# Nanobody substitutions against a YbhB/YbcL family protein

The site on this bacterial YbhB/YbcL family Raf kinase inhibitor-like protein posed a mixed chemical problem. Aromatic rings, prolines and cysteines lay among charged side chains and backbone polar groups, so a binder had to cover greasy surface without stranding hydrogen-bonding partners. All structures here were computed, and every outcome reflects a predicted interface score rather than a measured affinity.

Target: MAFKLFSNAFSEGGWIPELHSCQGADLSPSLEWSGAPPETLSYALILEDPDAPAGTWCHWLLYDLGAKVQGLAQGYKPGSLGTSGTNDFGKPGYGGPCPPKGGPHRYFFKLHALATHTLGLPAGVKRAELLKALQGHVLAEARYMGRFERR

Starting nanobody: QVQLQESGGGLEQAGDSLRLSCAASGLTSRIVVSGWFRQAPGKEREFVAYIFRYVPNTYYTNSVKGRFTISRDNAKNTVYLQMNSLKPEDTAVYYCARSISYGGDPKEEEYDYWGQGTQVTVSS

Structure prediction before any mutation:
Amino acid sequence: MAFKLFSNAFSEGGWIPELHSCQGADLSPSLEWSGAPPETLSYALILEDPDAPAGTWCHWLLYDLGAKVQGLAQGYKPGSLGTSGTNDFGKPGYGGPCPPKGGPHRYFFKLHALATHTLGLPAGVKRAELLKALQGHVLAEARYMGRFERR
Amino acid sequence: QVQLQESGGGLEQAGDSLRLSCAASGLTSRIVVSGWFRQAPGKEREFVAYIFRYVPNTYYTNSVKGRFTISRDNAKNTVYLQMNSLKPEDTAVYYCARSISYGGDPKEEEYDYWGQGTQVTVSS
Repeated sequence: MAFKLFSNAFSEGGWIPELHSCQGADLSPSLEWSGAPPETLSYALILEDPDAPAGTWCHWLLYDLGAKVQGLAQGYKPGSLGTSGTNDFGKPGYGGPCPPKGGPHRYFFKLHALATHTLGLPAGVKRAELLKALQGHVLAEARYMGRFERR
Repeated sequence: QVQLQESGGGLEQAGDSLRLSCAASGLTSRIVVSGWFRQAPGKEREFVAYIFRYVPNTYYTNSVKGRFTISRDNAKNTVYLQMNSLKPEDTAVYYCARSISYGGDPKEEEYDYWGQGTQVTVSS
């Protein structure tokens, strides 16, 4: 695929370091991407855990990232780039892995290249509202997956 | 550090209703799951119900489903257990528990904070 997302903090399918989890400083990992469709006018990023017992758990909602943005540094702060939604921990921005003890969960970073400059959403929207707003605007999706296990 | 205080226990007749409360104080910002457990005399503590803080999911053990309702008031950092159609077998010490993990697991080891318990006694 031409549209690619990755992190220098862990390998695809590898272990997310404690630094990025509830067992550490809970900092977002660095992300980089390239090869978005030329028509791309903005990006939206969703981080989610589909393995959570209560259903998919939303860790990060970030939208209206400008077309020239090609990465995010470690330790993303709400208000620095783009617009932050409310994750399932009740906070804007990134909330790291914090799965139940006993087994690893998969954490999918999903980056959507969009055909619009903005989704027209206020800050603080929840996952369902962001997903609805994405409909009809997604040109391509790139994803990167890491695992984390709480002992 | 989080401290939990249960209240609302008491003596009731079978068929009556009772509402338990669990107020949290301290560094509560990371809590995402709250639950109730109970321990009848001579038995192991058992799961009753859990609720998530910021998503609408709830779960109940089979013996209370349809009779008990767990709810929350996030502004007061308080979780409730409404117990309707009480039966003598609901007699137990009821414990509030809370977790920073989003697991919502009925197992005690998944809960990070515990209250001291409140007695509920249901006479026939």

Numbering runs sequentially along each chain, without an antibody scheme. Each variant was built on and compared with the reference, meaning the best design up to that point.

## S101Y

Ser101, in the binder's CDR3, hydrogen-bonded to the backbone of target Cys98. With tyrosine there, the design was predicted to bind far better and became the reference.

The ring lay against target Cys22, Cys98 and Arg150. The serine's hydrogen bond disappeared, as did the packing of binder Ile100 against target Cys98 and of binder Glu110 against target Lys101. A broad aromatic face probably buried enough surface to outweigh those losses.

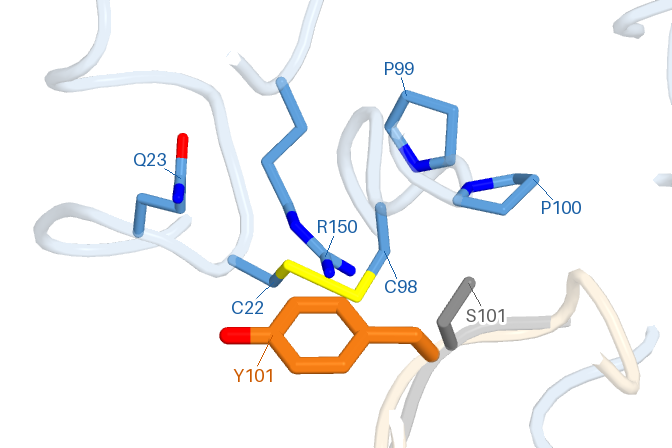
S101Y is shown near target Cys22, Cys98 and Arg150, with the old side chain gray, the new one orange and target residues blue. The close-ups each come from a single predicted structure, whose polar contacts are dashed; the text follows the consensus of the predictions, so the two can differ.

## G103Y + E110W

In the binder's CDR3, Gly103 grazed target Pro53 and Pro100, while Glu110 formed a salt bridge with target Arg150 and a hydrogen bond to the backbone of target Lys101. The variant scored far below the reference and was dropped.

It could not be placed reliably on the target. Crowding at position 103 or loss of the charge pair could have been responsible.

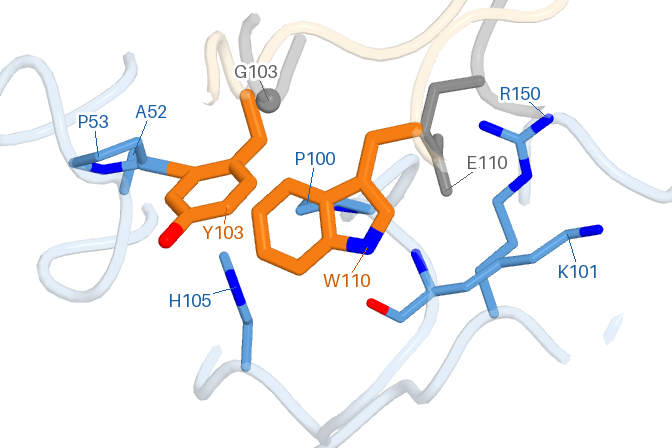
G103Y + E110W is shown with target Pro53, Pro100, Lys101 and Arg150.

## D105W

Binder Asp105, also in CDR3, had no consistent contact with the target. Tryptophan was predicted to be highly damaging and was not kept.

It found no steady partner either, although binder Tyr102 gained packing against target Pro100. The contacts did not explain the drop.

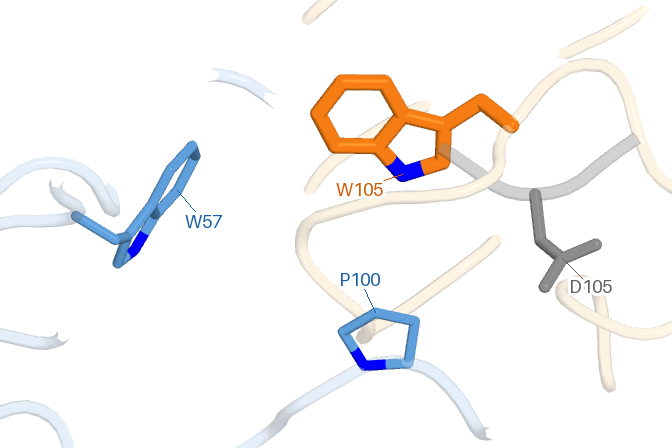
D105W is shown with target Trp57 and Pro100.

## R30D

Arg30, in the binder's CDR1, hydrogen-bonded to the backbone of target Cys22. Reversing its charge was predicted to be tolerated, scoring about level with the reference, which stayed in place.

Aspartate formed a salt bridge with target Lys91 instead. One polar interaction apparently compensated for the other.

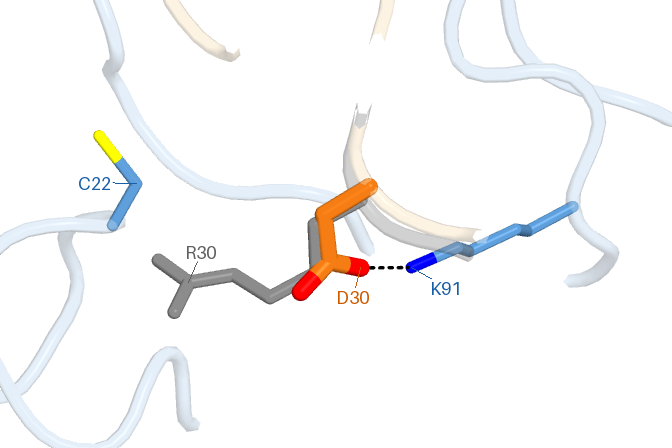
R30D is shown with target Cys22 and Lys91.

## Y102G

Binder Tyr102, in CDR3, hydrogen-bonded to target Asp49, His59 and Tyr107. It also nestled against target Ala52, Trp57, Phe89, Cys98 and Pro99, and its backbone bonded to that of Cys98. The glycine variant was predicted to bind far worse and was discarded.

No dependable binding geometry emerged. Tyrosine likely served as an anchor, its ring filling a hydrophobic pocket and its hydroxyl satisfying the polar groups within.

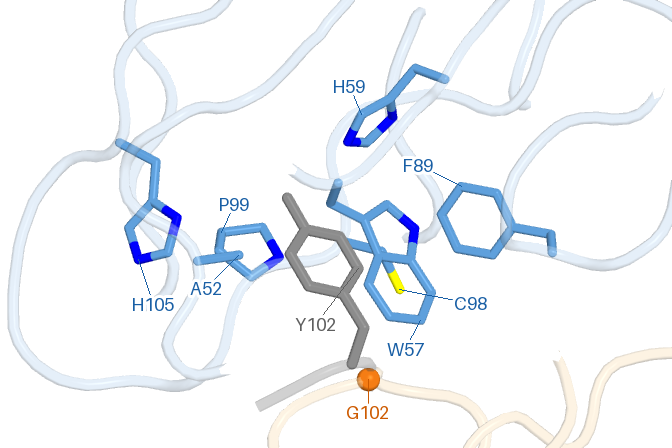
Y102G, laid onto the earlier design's pose, is shown with target Trp57, His59, Phe89 and Cys98.

## G103W

Binder Gly103, lightly touching target Pro53 and Pro100, was this time replaced alone. Tryptophan was far inferior by the score, so glycine stayed.

The modelled placement was uncertain. There may have been no room for a large side chain beside the anchor, or the loop may have needed a backbone conformation that glycine adopts easily.

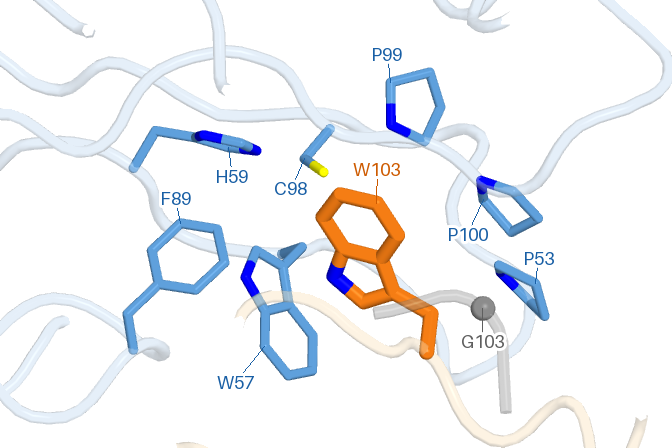
G103W is shown with target Pro53, Trp57, Pro99 and Pro100.

## Y59E + I100D

The binder's Tyr59, in CDR2, brushed target Pro53 and Ala54, and its Ile100, in CDR3, brushed target Cys98. The doubly acidic variant scored far below the reference and was set aside.

Glu59 had no stable contact, Asp100 stayed marginal, and binder Tyr102 lost its backbone hydrogen bond to target Cys98. Unpaired charges may have been costly or disturbed the loop, but neither substitution could be blamed individually.

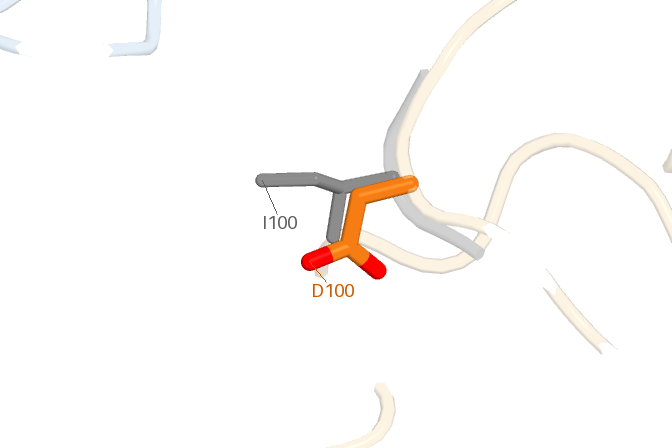
I100D is shown, with no target residue close enough to be drawn.

## I100L + Y102V

Binder Ile100 only skimmed target Cys98, whereas Tyr102 filled the pocket and bonded to target Asp49, His59 and Tyr107. This pair was predicted to bind worse and was not carried forward.

Leu100 remained peripheral. Val102 kept the backbone bond and packing against target Trp57, Phe89 and Cys98, but made no side-chain hydrogen bonds. Binder Arg30 also lost its bond to target Cys22. A partly filled pocket was a plausible cause, although the leucine could have contributed.

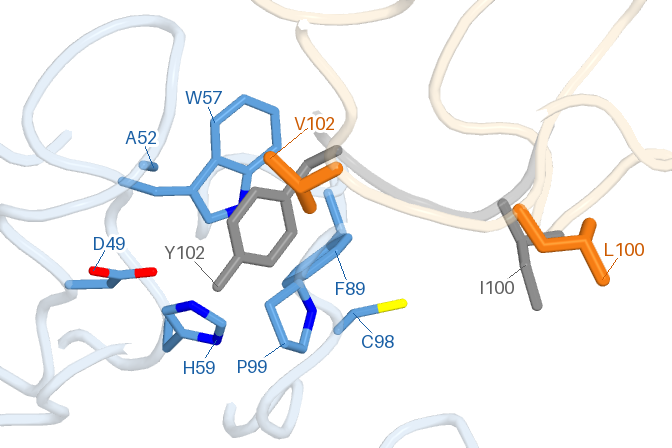
I100L + Y102V is shown with target Asp49, Trp57, His59, Phe89 and Cys98.

## R30S

Binder Arg30, hydrogen-bonded to the backbone of target Cys22, was shortened to serine. The result was inferior by the score, and arginine remained.

Serine made only glancing contact with target Lys91. Together with R30D, this suggested that the position benefited from a definite polar interaction, whichever charge supplied it.

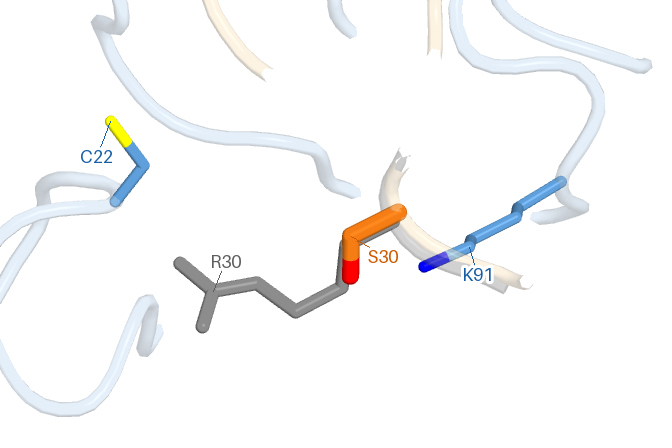
R30S is shown with target Cys22 and Lys91.

## Y101G

Binder Tyr101 rested against target Cys22, Cys98 and Arg150. Removing its side chain was predicted to be severely damaging, and the reference was unchanged.

Glycine scarcely reached Cys98 and Arg150, and renewed packing of binder Ile100 against Cys98 did not compensate. As with S101Y, the ring's coverage of this patch seemed to matter.

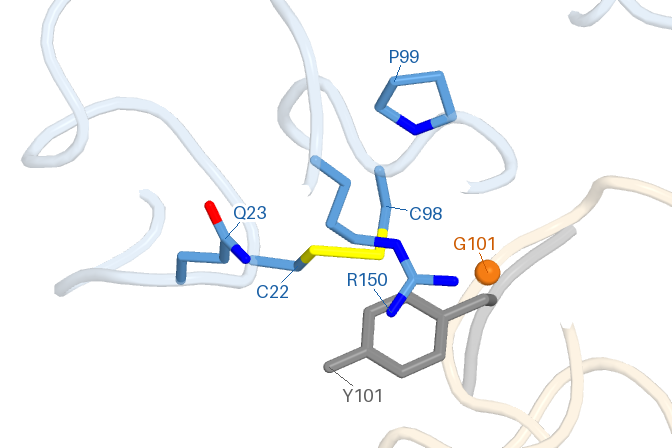
Y101G is shown with target Cys22, Cys98 and Arg150.

## Y102H + G103I

These substitutions replaced the binder's pocket-filling Tyr102 and the adjacent Gly103, which sat by target Pro53 and Pro100. The variant was predicted to bind far worse and was abandoned.

Its position on the target was unresolved. Histidine might have been too short for tyrosine's hydrogen bonds, but isoleucine alone could have explained the result, given the other replacements of Gly103.

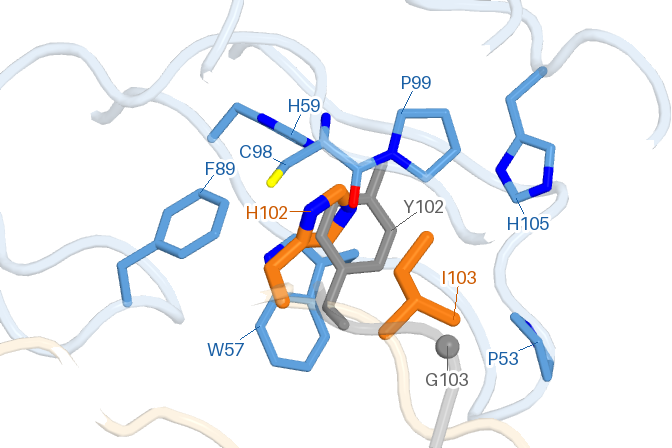
Y102H + G103I is shown with target Pro53, Trp57, His59 and Phe89.

## Y54F + V55I

In the binder's CDR2, Tyr54 lay against target Phe89 and Gly90, and its backbone hydrogen-bonded to target Lys126. Its neighbor Val55 contacted target Trp57 and Asp88. The pair scored above the reference and replaced it.

Phe54 and Ile55 kept the same partners, so the contacts did not explain the gain. Shedding a hydroxyl or adding a carbon may have suited this largely nonpolar patch, but the two were not tested separately.

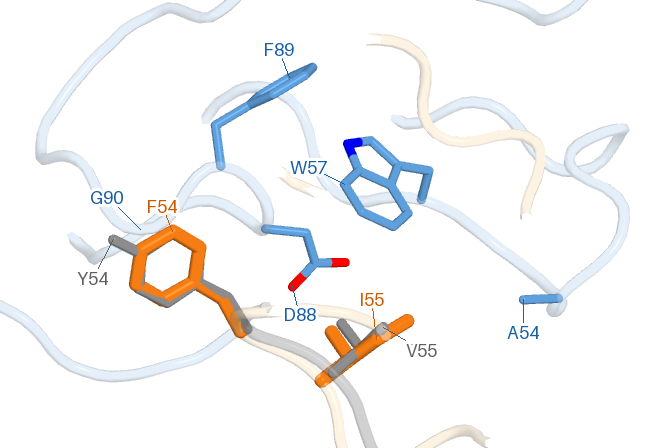
Y54F + V55I is shown with target Trp57, Asp88, Phe89 and Gly90.

## F52R + Y102E

Binder Phe52, in CDR2, leaned against target Ala54 and Trp57, while Tyr102 occupied the pocket by target Asp49. The charged pair was predicted to bind worse and was not adopted.

Arg52 formed a salt bridge with target Asp88 and bonded to the backbone of target Pro53, Gly55 and Thr56. Glu102 kept hydrogen bonds to target His59 and Tyr107 but brought negative charge close to Asp49. Elsewhere, binder Tyr50 and Asp105 gained contacts, while binder Arg30 and Tyr101 lost target Cys22 and binder Ile55 lost target Trp57. Repulsion and the cost of burying charge may have outweighed the new bonds.

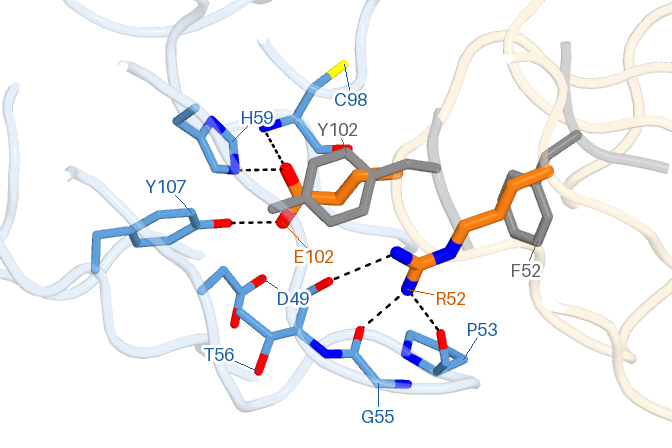
F52R + Y102E is shown with target Asp49, Pro53, Thr56, His59 and Tyr107.

## Y101R + Y102R

Binder Tyr101 covered target Cys22, Cys98 and Arg150, and Tyr102 filled the neighboring pocket. With arginine at both positions, the design scored far below the reference and was rejected.

No trustworthy arrangement of the complex was found. Flexible cations were probably poor substitutes for the rings, particularly near target Arg150.

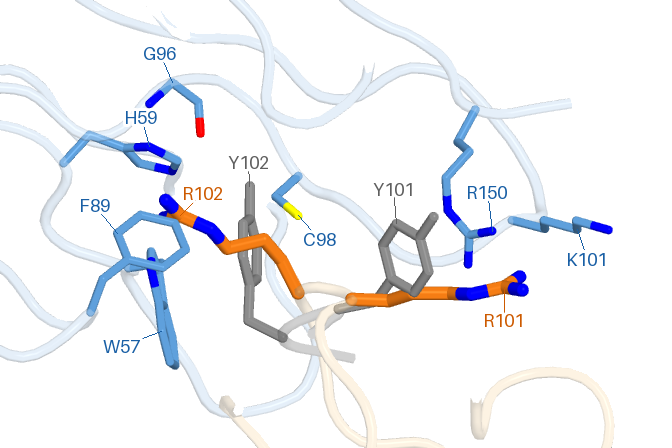
Y101R + Y102R, laid onto the earlier design's pose, is shown with target Trp57, Phe89, Cys98 and Arg150.

## N57V

Asn57, in the binder's CDR2, touched target Ala54 and hydrogen-bonded to its backbone. Valine was predicted to be advantageous, and this variant became the reference.

Val57 kept the packing without the hydrogen bond. An exposed hydrogen bond competes with water and often gains little, so a compact nonpolar neighbor may have suited the alanine better.

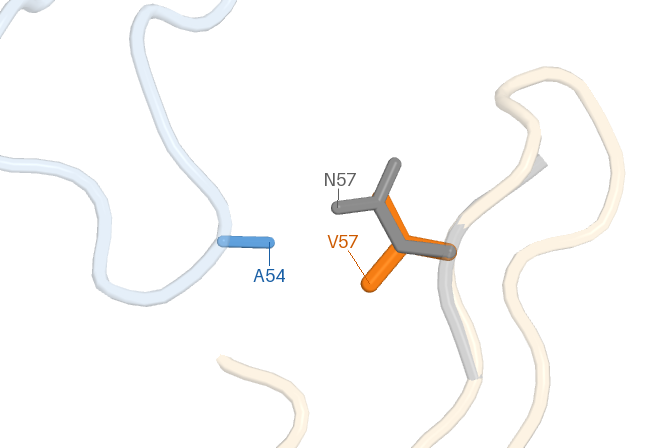
N57V is shown with target Ala54.

## What the target wanted from a binder

The best design carried Y54F + V55I + N57V + S101Y. It had a confidently modelled interface and was predicted to bind far better than the starting nanobody.

Final nanobody: QVQLQESGGGLEQAGDSLRLSCAASGLTSRIVVSGWFRQAPGKEREFVAYIFRFIPVTYYTNSVKGRFTISRDNAKNTVYLQMNSLKPEDTAVYYCARSIYYGGDPKEEEYDYWGQGTQVTVSS

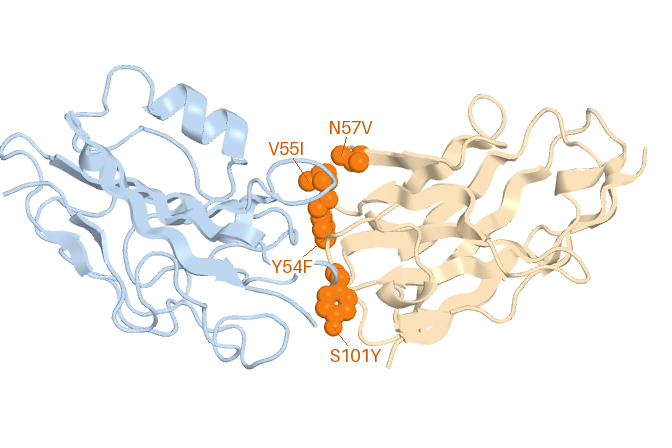
The final complex is shown with the target pale blue, the binder pale orange and side chains that differ from the start as orange spheres.

The predictions favored adjacent tyrosines in the binder's CDR3. Tyr101 covered target Cys22, Cys98 and Arg150, while Tyr102 combined aromatic packing with hydrogen bonds to target Asp49, His59 and Tyr107. Every variant that replaced either tyrosine, or the following Gly103, scored lower, although many carried a second substitution.

Around this core, they favored nonpolar binder residues at positions 54, 55 and 57, which joined Val32 and Phe52 in covering target Ala54, Trp57 and Phe89. Binder position 30 did best with a charged side chain that had a partner, and binder Glu110 remained paired with target Arg150, though it was never tested alone.

The predictions argued against bulk at binder position 103, tryptophan at 105, the acidic pair at 59 and 100, and charged replacements for the tyrosines. Extra hydrogen bonds did not by themselves make a design score higher.